# Editing a nanobody against a MoaD/ThiS family protein

The target is a MoaD/ThiS family protein from unclassified Chloroflexota.

Target sequence: MIFHMTKEDVVHLTVEFTGIAKDIAGQKEILIEMASEDTYHHVVSRLAELYPNLVNILIAPDKKNFLSSNLFIINDEMTEPIFIMDKHPRDGDRLTLLSVMTGG

Starting nanobody, numbered sequentially along the chain: QVQLQESGGGLVQPGGSLRLSCAASGFAVRDRGVGWFRQAPGKEREFVAASNEKLGTTNYADSVKGRFTISTDNAKNTVYLQMNSLNSGDTAVYYCAAWRIPLDPFGDPVAQMYWGQGTQVTVSS

Co-folded model of the target and the binder:
């Protein structure tokens, strides 16, 4: 028996690609649906499934984490990095995948 | 030239307190996201706390909420981490970090992250 799911059980996210990720993905952004209990780790895994060519370039071989050269930000007026990958994205979030430059 | 220098680490008993300092140069701490990360032996570096004055945000890892407090002193250009009720799970090298995300409409943005060299915190019975 399939339970009737409400819209509160599904989260709609826009993932925006930048730089080489945009070139590999072949598009500027994608709309994805996630379960409300999915974390940012699950979003990374979904991107690895949809775009296998990101693995070992931007996404770690575990397909659950980015390589340290990349991170998500929440790209609204606040533009905040997502450091806690075990947190849950919210419905309507726009997540931008950025390259990271480290050091001075 | 951006530089971050941590201090204040050391050996502390369970239940004790410690305050870490991170002196910043080359930028004003109020102009960037700032935070603390830690790395225990054999583990990945993990997020501890972040503050962004311009965004009005403060975030903590669940494992430190209610025990740790991030703060800044703009006159001293310094970031602090007050650590209370320490336990053995808090043993790690603590790294100060600062970041900015210059959103440039003419090009693809790149996150800029800077790290200190770390200060050891050891909680032992």
């Amino acid at each position: 028996m399939i339970f009737h799911m409400t819209k509160e059980d599904v989260v709609h996210l826009t993932v925006e690609f930048t730089g080489i990720a945009k070139d590999i993905a072949g598009q500027k952004e994608i709309l994805i649906e996630m379960a409300s209990e999915d974390t940012y780790h699950h979003v990374v895994s979904r991107l690895a499934e949809l775009y296998p060519n990101l693995v070992n370039i931007l996404i770690a071989p575990d397909k659950k984490n980015f390589l340290s050269s990349n991170l998500f930000i929440i790209n609204d007026e606040m533009t905040e990095p997502i450091f806690i990958m075990d947190k849950h994205p919210r419905d309507g979030d726009r997540l931008t995948l950025l390259s990271v430059m480290t050091g001075g | 030239q951006v530089q971050l220098q941590e201090s204040g680490g050391g050996l502390v008993q369970p239940g004790g307190s410690l305050r870490l300092s991170c002196a910043a140069s080359g930028f004003a701490v109020r102009d960037r996201g700032v935070g603390w990360f830690r790395q225990a032996p054999g583990k990945e570096r993990e997020f501890v706390a972040a503050s962004n004055e311009k965004l009005g945000t403060t975030n903590y890892a669940d494992s430190v909420k209610g025990r740790f407090t991030i703060s800044t002193d703009n006159a001293k250009n310094t970031v602090y981490l007050q650590m209370n009720s320490l336990n053995s799970g808090d043993t790690a090298v603590y790294y100060c970090a600062a970041w900015r995300i210059p959103l440039d409409p003419f090009g693809d943005p790149v996150a800029q992250m800077y790290w200190g060299q770390g200060t050891q915190v050891t909680v032992s019975s």

All structures and binding effects here are computed estimates that would take experiments to confirm.

## Round 1: W99E and D108H

The starting nanobody is our template, the design each round must beat. In its CDR3, W99 packs against target P81 and F83. Binder D108 touches target T18, hydrogen-bonds to the G19 backbone and forms a salt bridge with K22.

The pair is computed to be strongly unfavorable, and no reliable pose emerges. Burying a charge in place of an aromatic ring and giving up a salt bridge could both be costly.

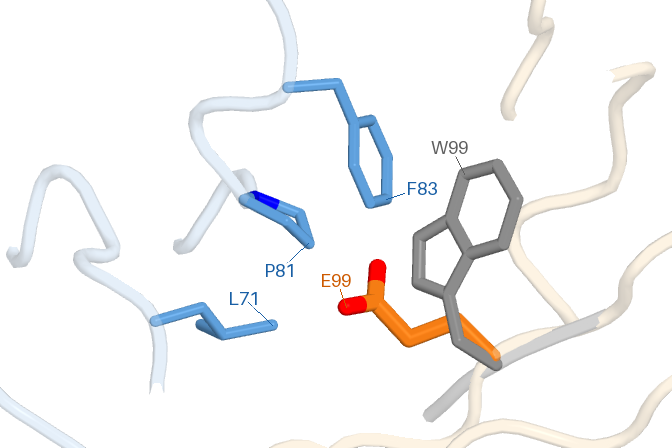
Close-up of W99E on the template's pose near target L71, P81 and F83, with the old side chain gray, the new one orange and target residues blue. Dashes in these pictures mark polar contacts in a single prediction; the description keeps to bonds found in a majority of the models.

## Round 2: L103I and V110A

Both edits sit in CDR3, where L103 grazes target T79 and V110 lies against target S99, V100 and M101.

Predicted affinity decreases sharply, and the model cannot place the binder with confidence. Alanine may cover too little of that target strand, although branching at binder position 103 could also disturb the loop.

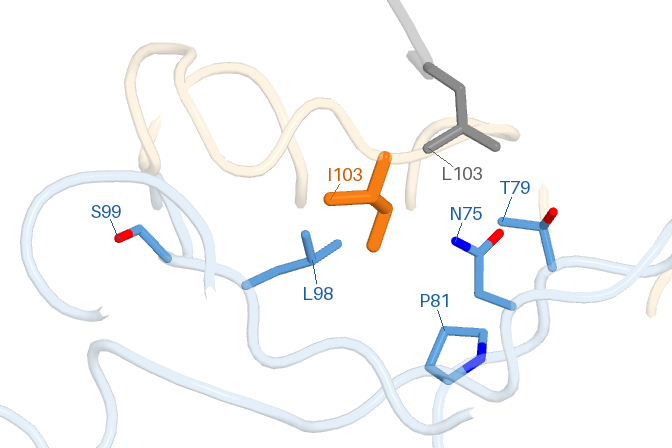
Close-up of L103I on the template's pose, with target N75, T79, P81 and L98.

## Round 3: A111N and Y114H

Binder A111, in CDR3, packs against target L71 and V100 and pairs backbone to backbone with S99 and M101. Binder Y114 rests on the target's terminal G103 and G104.

The modelled interface deteriorates badly. The binder adopts a different pose, with neither new residue in steady contact. A polar amide probably suits the greasy surface of target L71 and V100 poorly, though the edits cannot be separated here.

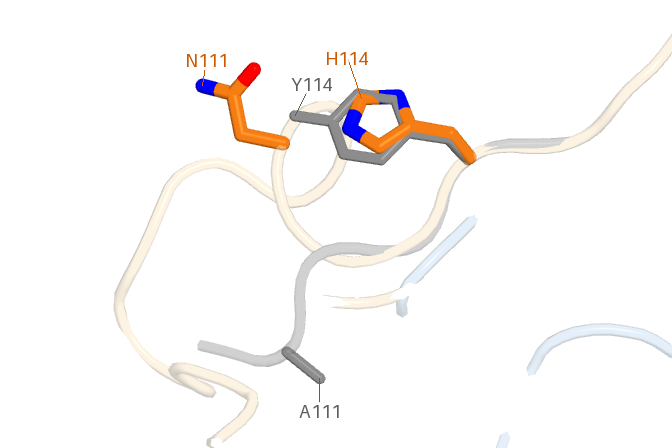
Close-up of A111N and Y114H, with the template superimposed on the variant.

## Round 4: I101V and L103E

In CDR3, I101 reaches target I73, T79, P81 and L98, while L103 only brushes T79.

Predicted affinity decreases. Binder V101 keeps only target L98, and E103 finds no lasting partner. The shorter valine may underfill this mostly hydrophobic patch, and the added charge may be unwelcome on an already acidic target loop.

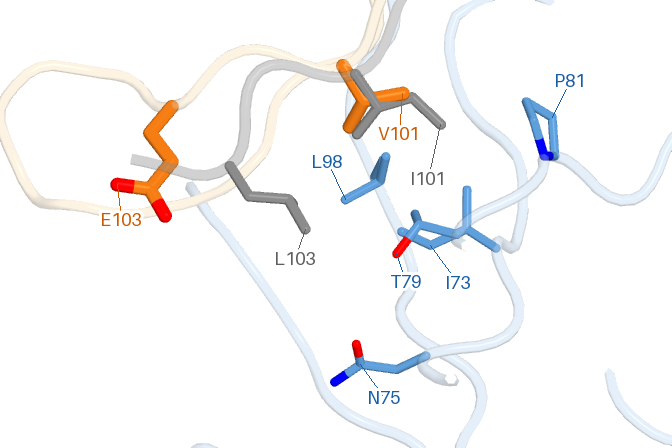
Close-up of I101V and L103E with target I73, N75, T79, P81 and L98.

## Round 5: P109F and Y114H

Binder P109, in CDR3, sits against target L98, and binder Y114 covers target G103 and G104.

This combination is computed to be very unfavorable and yields no dependable pose. With no contacts to inspect, the cause is open: the bulky phenylalanine, the histidine or both.

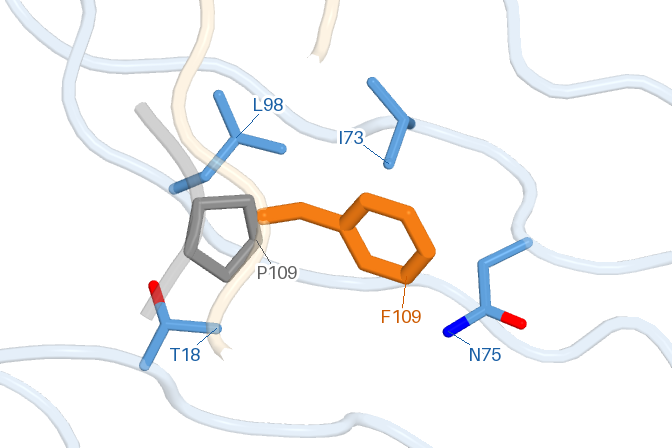
Close-up of P109F with target T18, I73, N75 and L98.

## Round 6: D108S and A111P

Binder D108 holds target T18, G19 and K22, while the backbone of binder A111 pairs with target S99 and M101.

The modelled interface deteriorates severely, leaving the pose uncertain. Proline has no backbone NH to donate for strand pairing, and serine cannot form a salt bridge. Either loss could contribute.

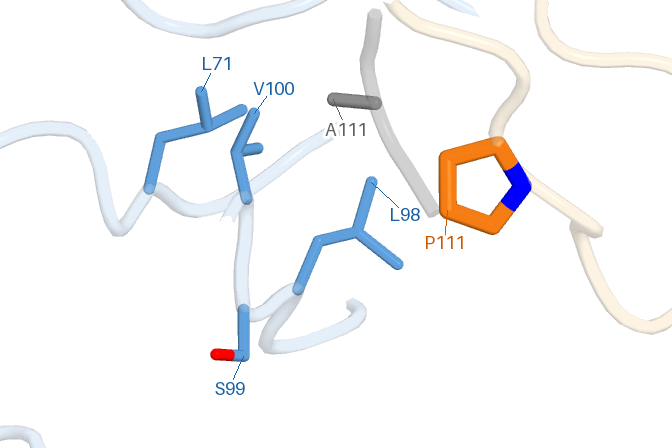
Close-up of A111P with target L71, L98, S99 and V100.

## Round 7: L103F

This edit stands alone, at a CDR3 leucine that makes only glancing contact with target T79.

Predicted affinity is essentially unchanged, and the template stays. Binder F103 makes no steady contact, which suggests a peripheral position. Elsewhere, binder L55 loses target M78, binder D62 loses its salt bridge to target K87, and binder M113 loses target F83, all without evident net cost.

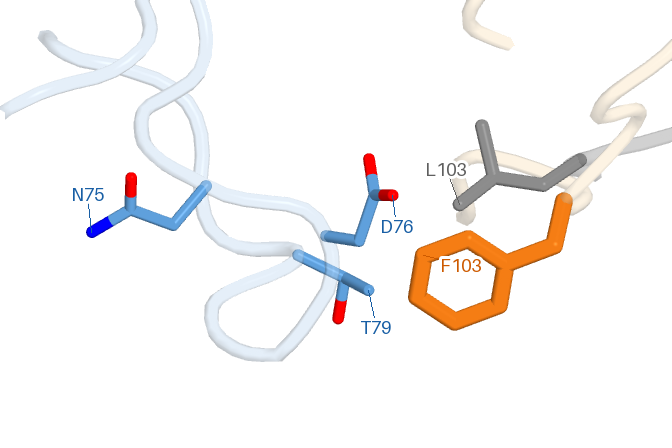
Close-up of L103F with target N75, D76 and T79.

## Round 8: D108H

Here the only change is to the CDR3 aspartate that engages target T18, G19 and K22.

On its own, D108H is computed to be unfavorable. Histidine keeps none of those contacts reliably, probably because the site calls for a compact, negatively charged group. The penalty is smaller than in round 1, which suggests that W99E added damage there.

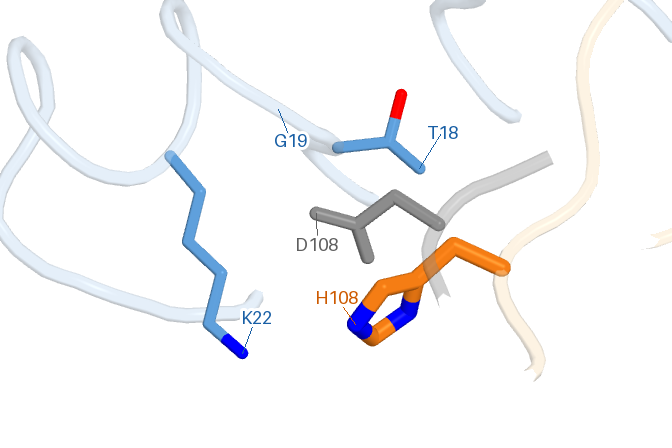
Close-up of D108H with target T18, G19 and K22.

## Round 9: T57V and D108N

In CDR2, T57 hydrogen-bonds to target E80. Binder D108 again starts with its contacts to target T18, G19 and K22.

The modelled interface deteriorates. Binder V57 only skims target E80, and N108 only skims G19 and K22. Binder L55 gains target T79, while I101 loses T79 and P81. Both edits roughly preserve shape, so the missing hydroxyl or charge is a likely cause.

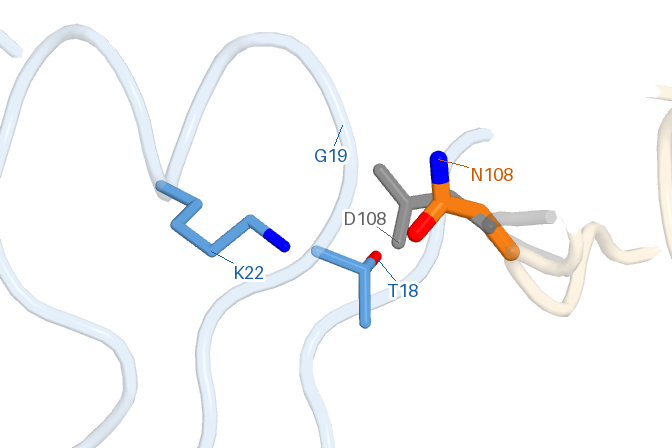
Close-up of D108N with target T18, G19 and K22.

## Round 10: A111M

Binder A111 offers only a methyl group to target L71 and V100, alongside its backbone bonds to S99 and M101.

Predicted affinity increases, and this design becomes the template. Binder M111 keeps all those contacts and extends to target P81 and F83, although binder I101 loses T79 and P81. The flexible, nonpolar side chain appears to fill space that alanine leaves empty. Unlike asparagine or proline, it suits both the greasy surface and the strand pairing.

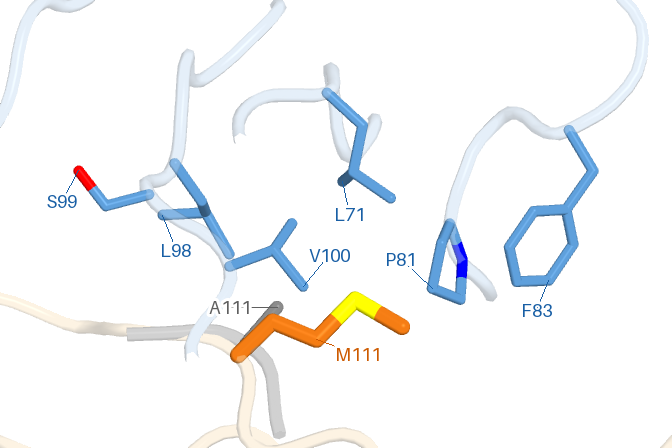
Close-up of A111M with target L71, P81, F83, L98, S99 and V100.

## Round 11: L55Y and P109K

In CDR2, L55 packs against target M78 and E80. In this template, binder P109 touches target T18 as well as L98.

The modelled interface improves, so both edits carry forward. Binder Y55 packs on target M78 and hydrogen-bonds to its backbone, while K109 keeps target L98 and hydrogen-bonds to N75. Binder I101 regains target T79, but binder N59 loses its bond to target E80, and binder D62 and K65 disengage from target K87. Each new side chain combines a nonpolar body with a polar tip, so either could explain the gain.

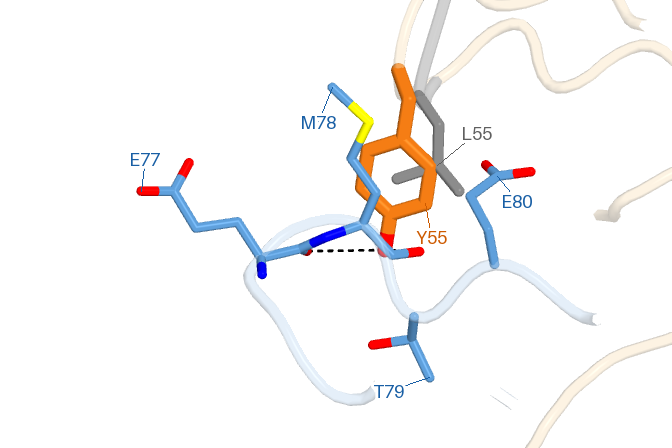
Close-up of L55Y with target E77, M78, T79 and E80.

## Round 12: V110M and Y114I

Binder V110 now lies only loosely against target L98, S99 and M101, and binder Y114 still rests on target G103 and G104.

These edits are computed to be unfavorable. Binder M110 packs on target M101, but I114 hardly reaches G103. The returning N59 bond to target E80 and D62 salt bridge to target K87 do not compensate. A poorer fit along the target's tail is plausible, but neither edit is isolated.

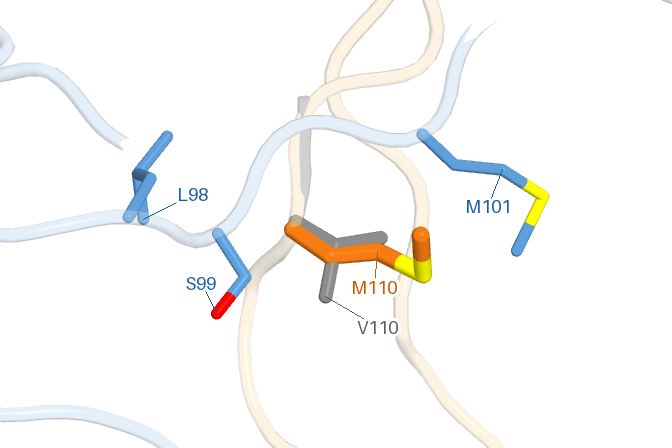
Close-up of V110M with target L98, S99 and M101.

## Round 13: Y55D and I101Q

Binder Y55 holds target M78 through packing and a backbone hydrogen bond, and binder I101 touches target T79 and L98.

Predicted affinity decreases steeply. Binder D55 has no steady partner, and Q101 packs on target I73 instead. Binder M111 trades target F83 for L98, D108 loses target T18, and K109 loses its bond to target N75. Aspartate may be repelled by the acidic target loop, while glutamine puts a polar group on a greasy patch.

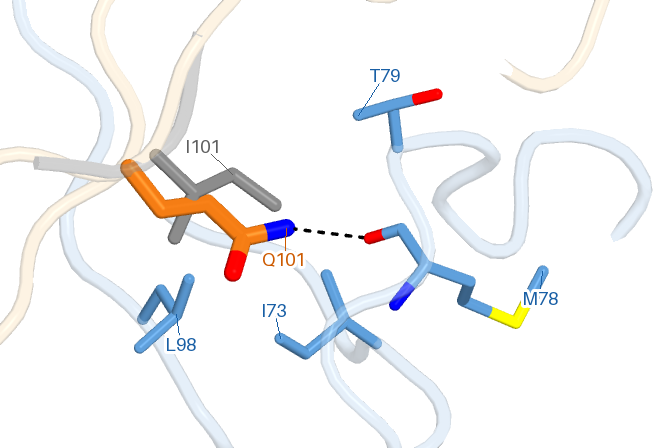
Close-up of I101Q with target I73, M78, T79 and L98.

## Round 14: N52Y and Q112I

Both residues are marginal: CDR2 N52 grazes target E80, and CDR3 Q112 grazes target M101 and G103.

The pair is computed to be favorable and joins the template. Yet binder Y52 only brushes target M78, and I112 stays as loosely engaged as the glutamine, so the contacts do not explain the gain. Isoleucine's preference for strand geometry might help, but that is conjecture.

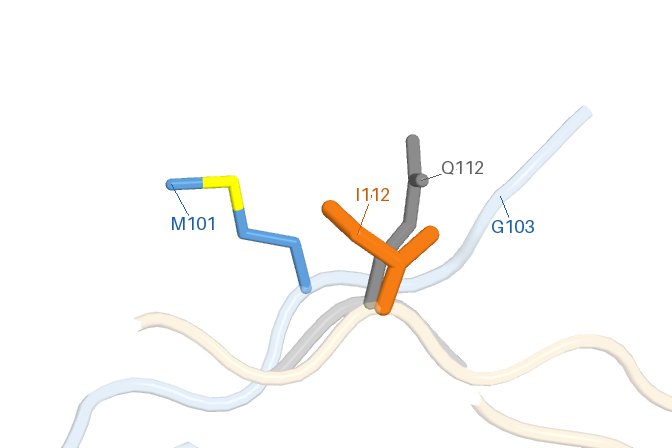
Close-up of Q112I with target M101 and G103.

## Round 15: I101D

In the current template, binder I101 packs against just target T79.

With this single edit, the modelled interface deteriorates drastically. The pose shifts and D101 makes no stable contact. Binder Y55 loses its packing and backbone hydrogen bond with target E77, and binder T57 loses target M78. A carboxylate between a hydrophobic patch and an acidic loop is probably hard to accommodate, so a residue with little contact can still matter greatly.

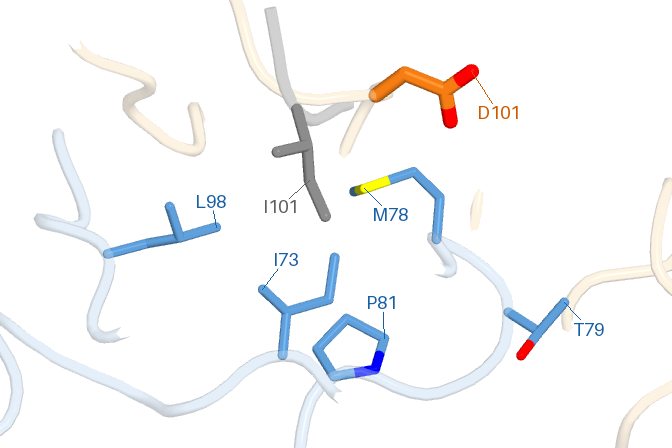
Close-up of I101D with target I73, M78, T79, P81 and L98.

## Round 16: G33A and I101V

G33, in CDR1, has no steady contact with the target, while binder I101 sits on target T79.

A large decrease in predicted affinity follows. New contacts do appear: binder A33 and V101 both meet target M78, V101 reaches L98, and binder A50, D108 and K109 gain target T79, G19 and a D76 salt bridge, respectively. However, binder Y55 and T57 both lose target M78, and Y55 loses its bond to E77. The edits may reseat the target loop at the expense of CDR2.

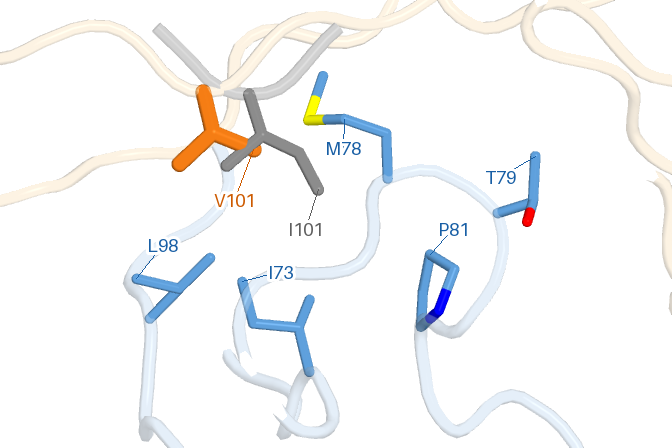
Close-up of I101V with target I73, M78, T79, P81 and L98.

## Round 17: Y52N and Y114S

Binder Y52 lightly touches target M78, and binder Y114 packs against target G103.

The edits are computed to be about neutral, so the template stays. Binder N52 hydrogen-bonds to target E80 and S114 to the G103 backbone, while binder V2 and R32 pick up target G104. Binder Y55 leaves target E77 for a bond to the M78 backbone, and T57 loses M78. Gains and losses seem to cancel, suggesting that neither replaced tyrosine is indispensable.

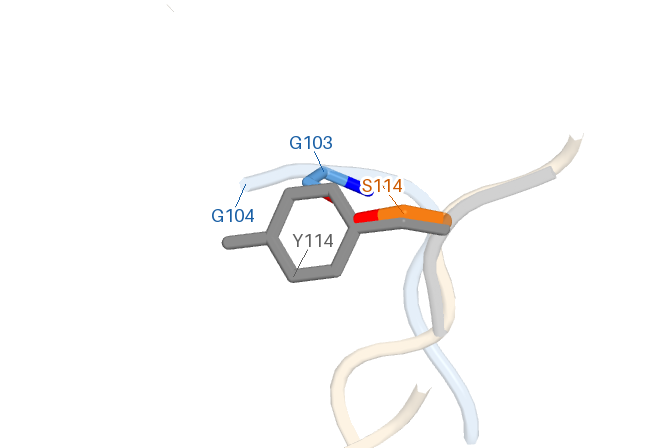
Close-up of Y114S with target G103 and G104.

## The best design and what this target wants

The best design comes from round 14 and carries N52Y, L55Y, P109K, A111M and Q112I. Its modelled interface is confident and greatly improved over the start.

Final sequence: QVQLQESGGGLVQPGGSLRLSCAASGFAVRDRGVGWFRQAPGKEREFVAASYEKYGTTNYADSVKGRFTISTDNAKNTVYLQMNSLNSGDTAVYYCAAWRIPLDPFGDKVMIMYWGQGTQVTVSS

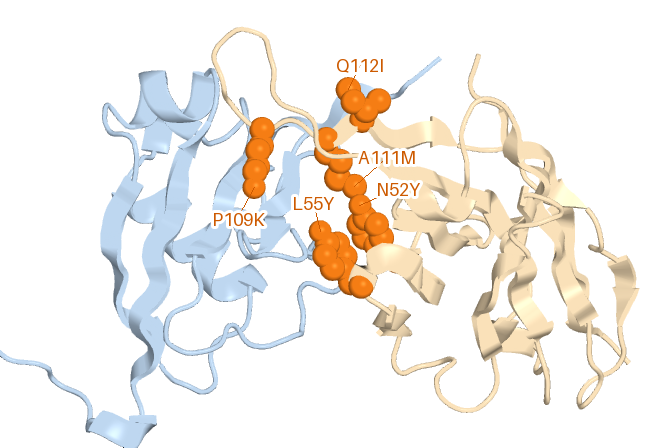
The final complex, with the target pale blue, the binder pale orange and the side chains that differ from the start as orange spheres.

The predictions favor a CDR3 that pairs with the target's C-terminal strand and tail, using the backbones of binder M111 and M113 against target S99, M101 and G103. Position 111 does best with a long nonpolar side chain reaching target L71, P81, F83 and V100. Binder F37, F47, W99 and M113 complete the hydrophobic cover over target F83.

Around that core, they favor aspartate at binder 108 for target G19 and K22, and isoleucine at binder 101 beside target T79. Binder Y55, against target E77 and M78, and K109, against target N75, are supported only as a pair, as are Y52 and I112. Binder positions 103 and 114 tolerate some changes.

The predictions argue against removing the charge at binder 108 or adding one at 101. With less certainty, since these edits came in pairs, they also discourage acidic residues at binder 55 and 99, a smaller side chain at 101 or 110, and asparagine or proline at 111.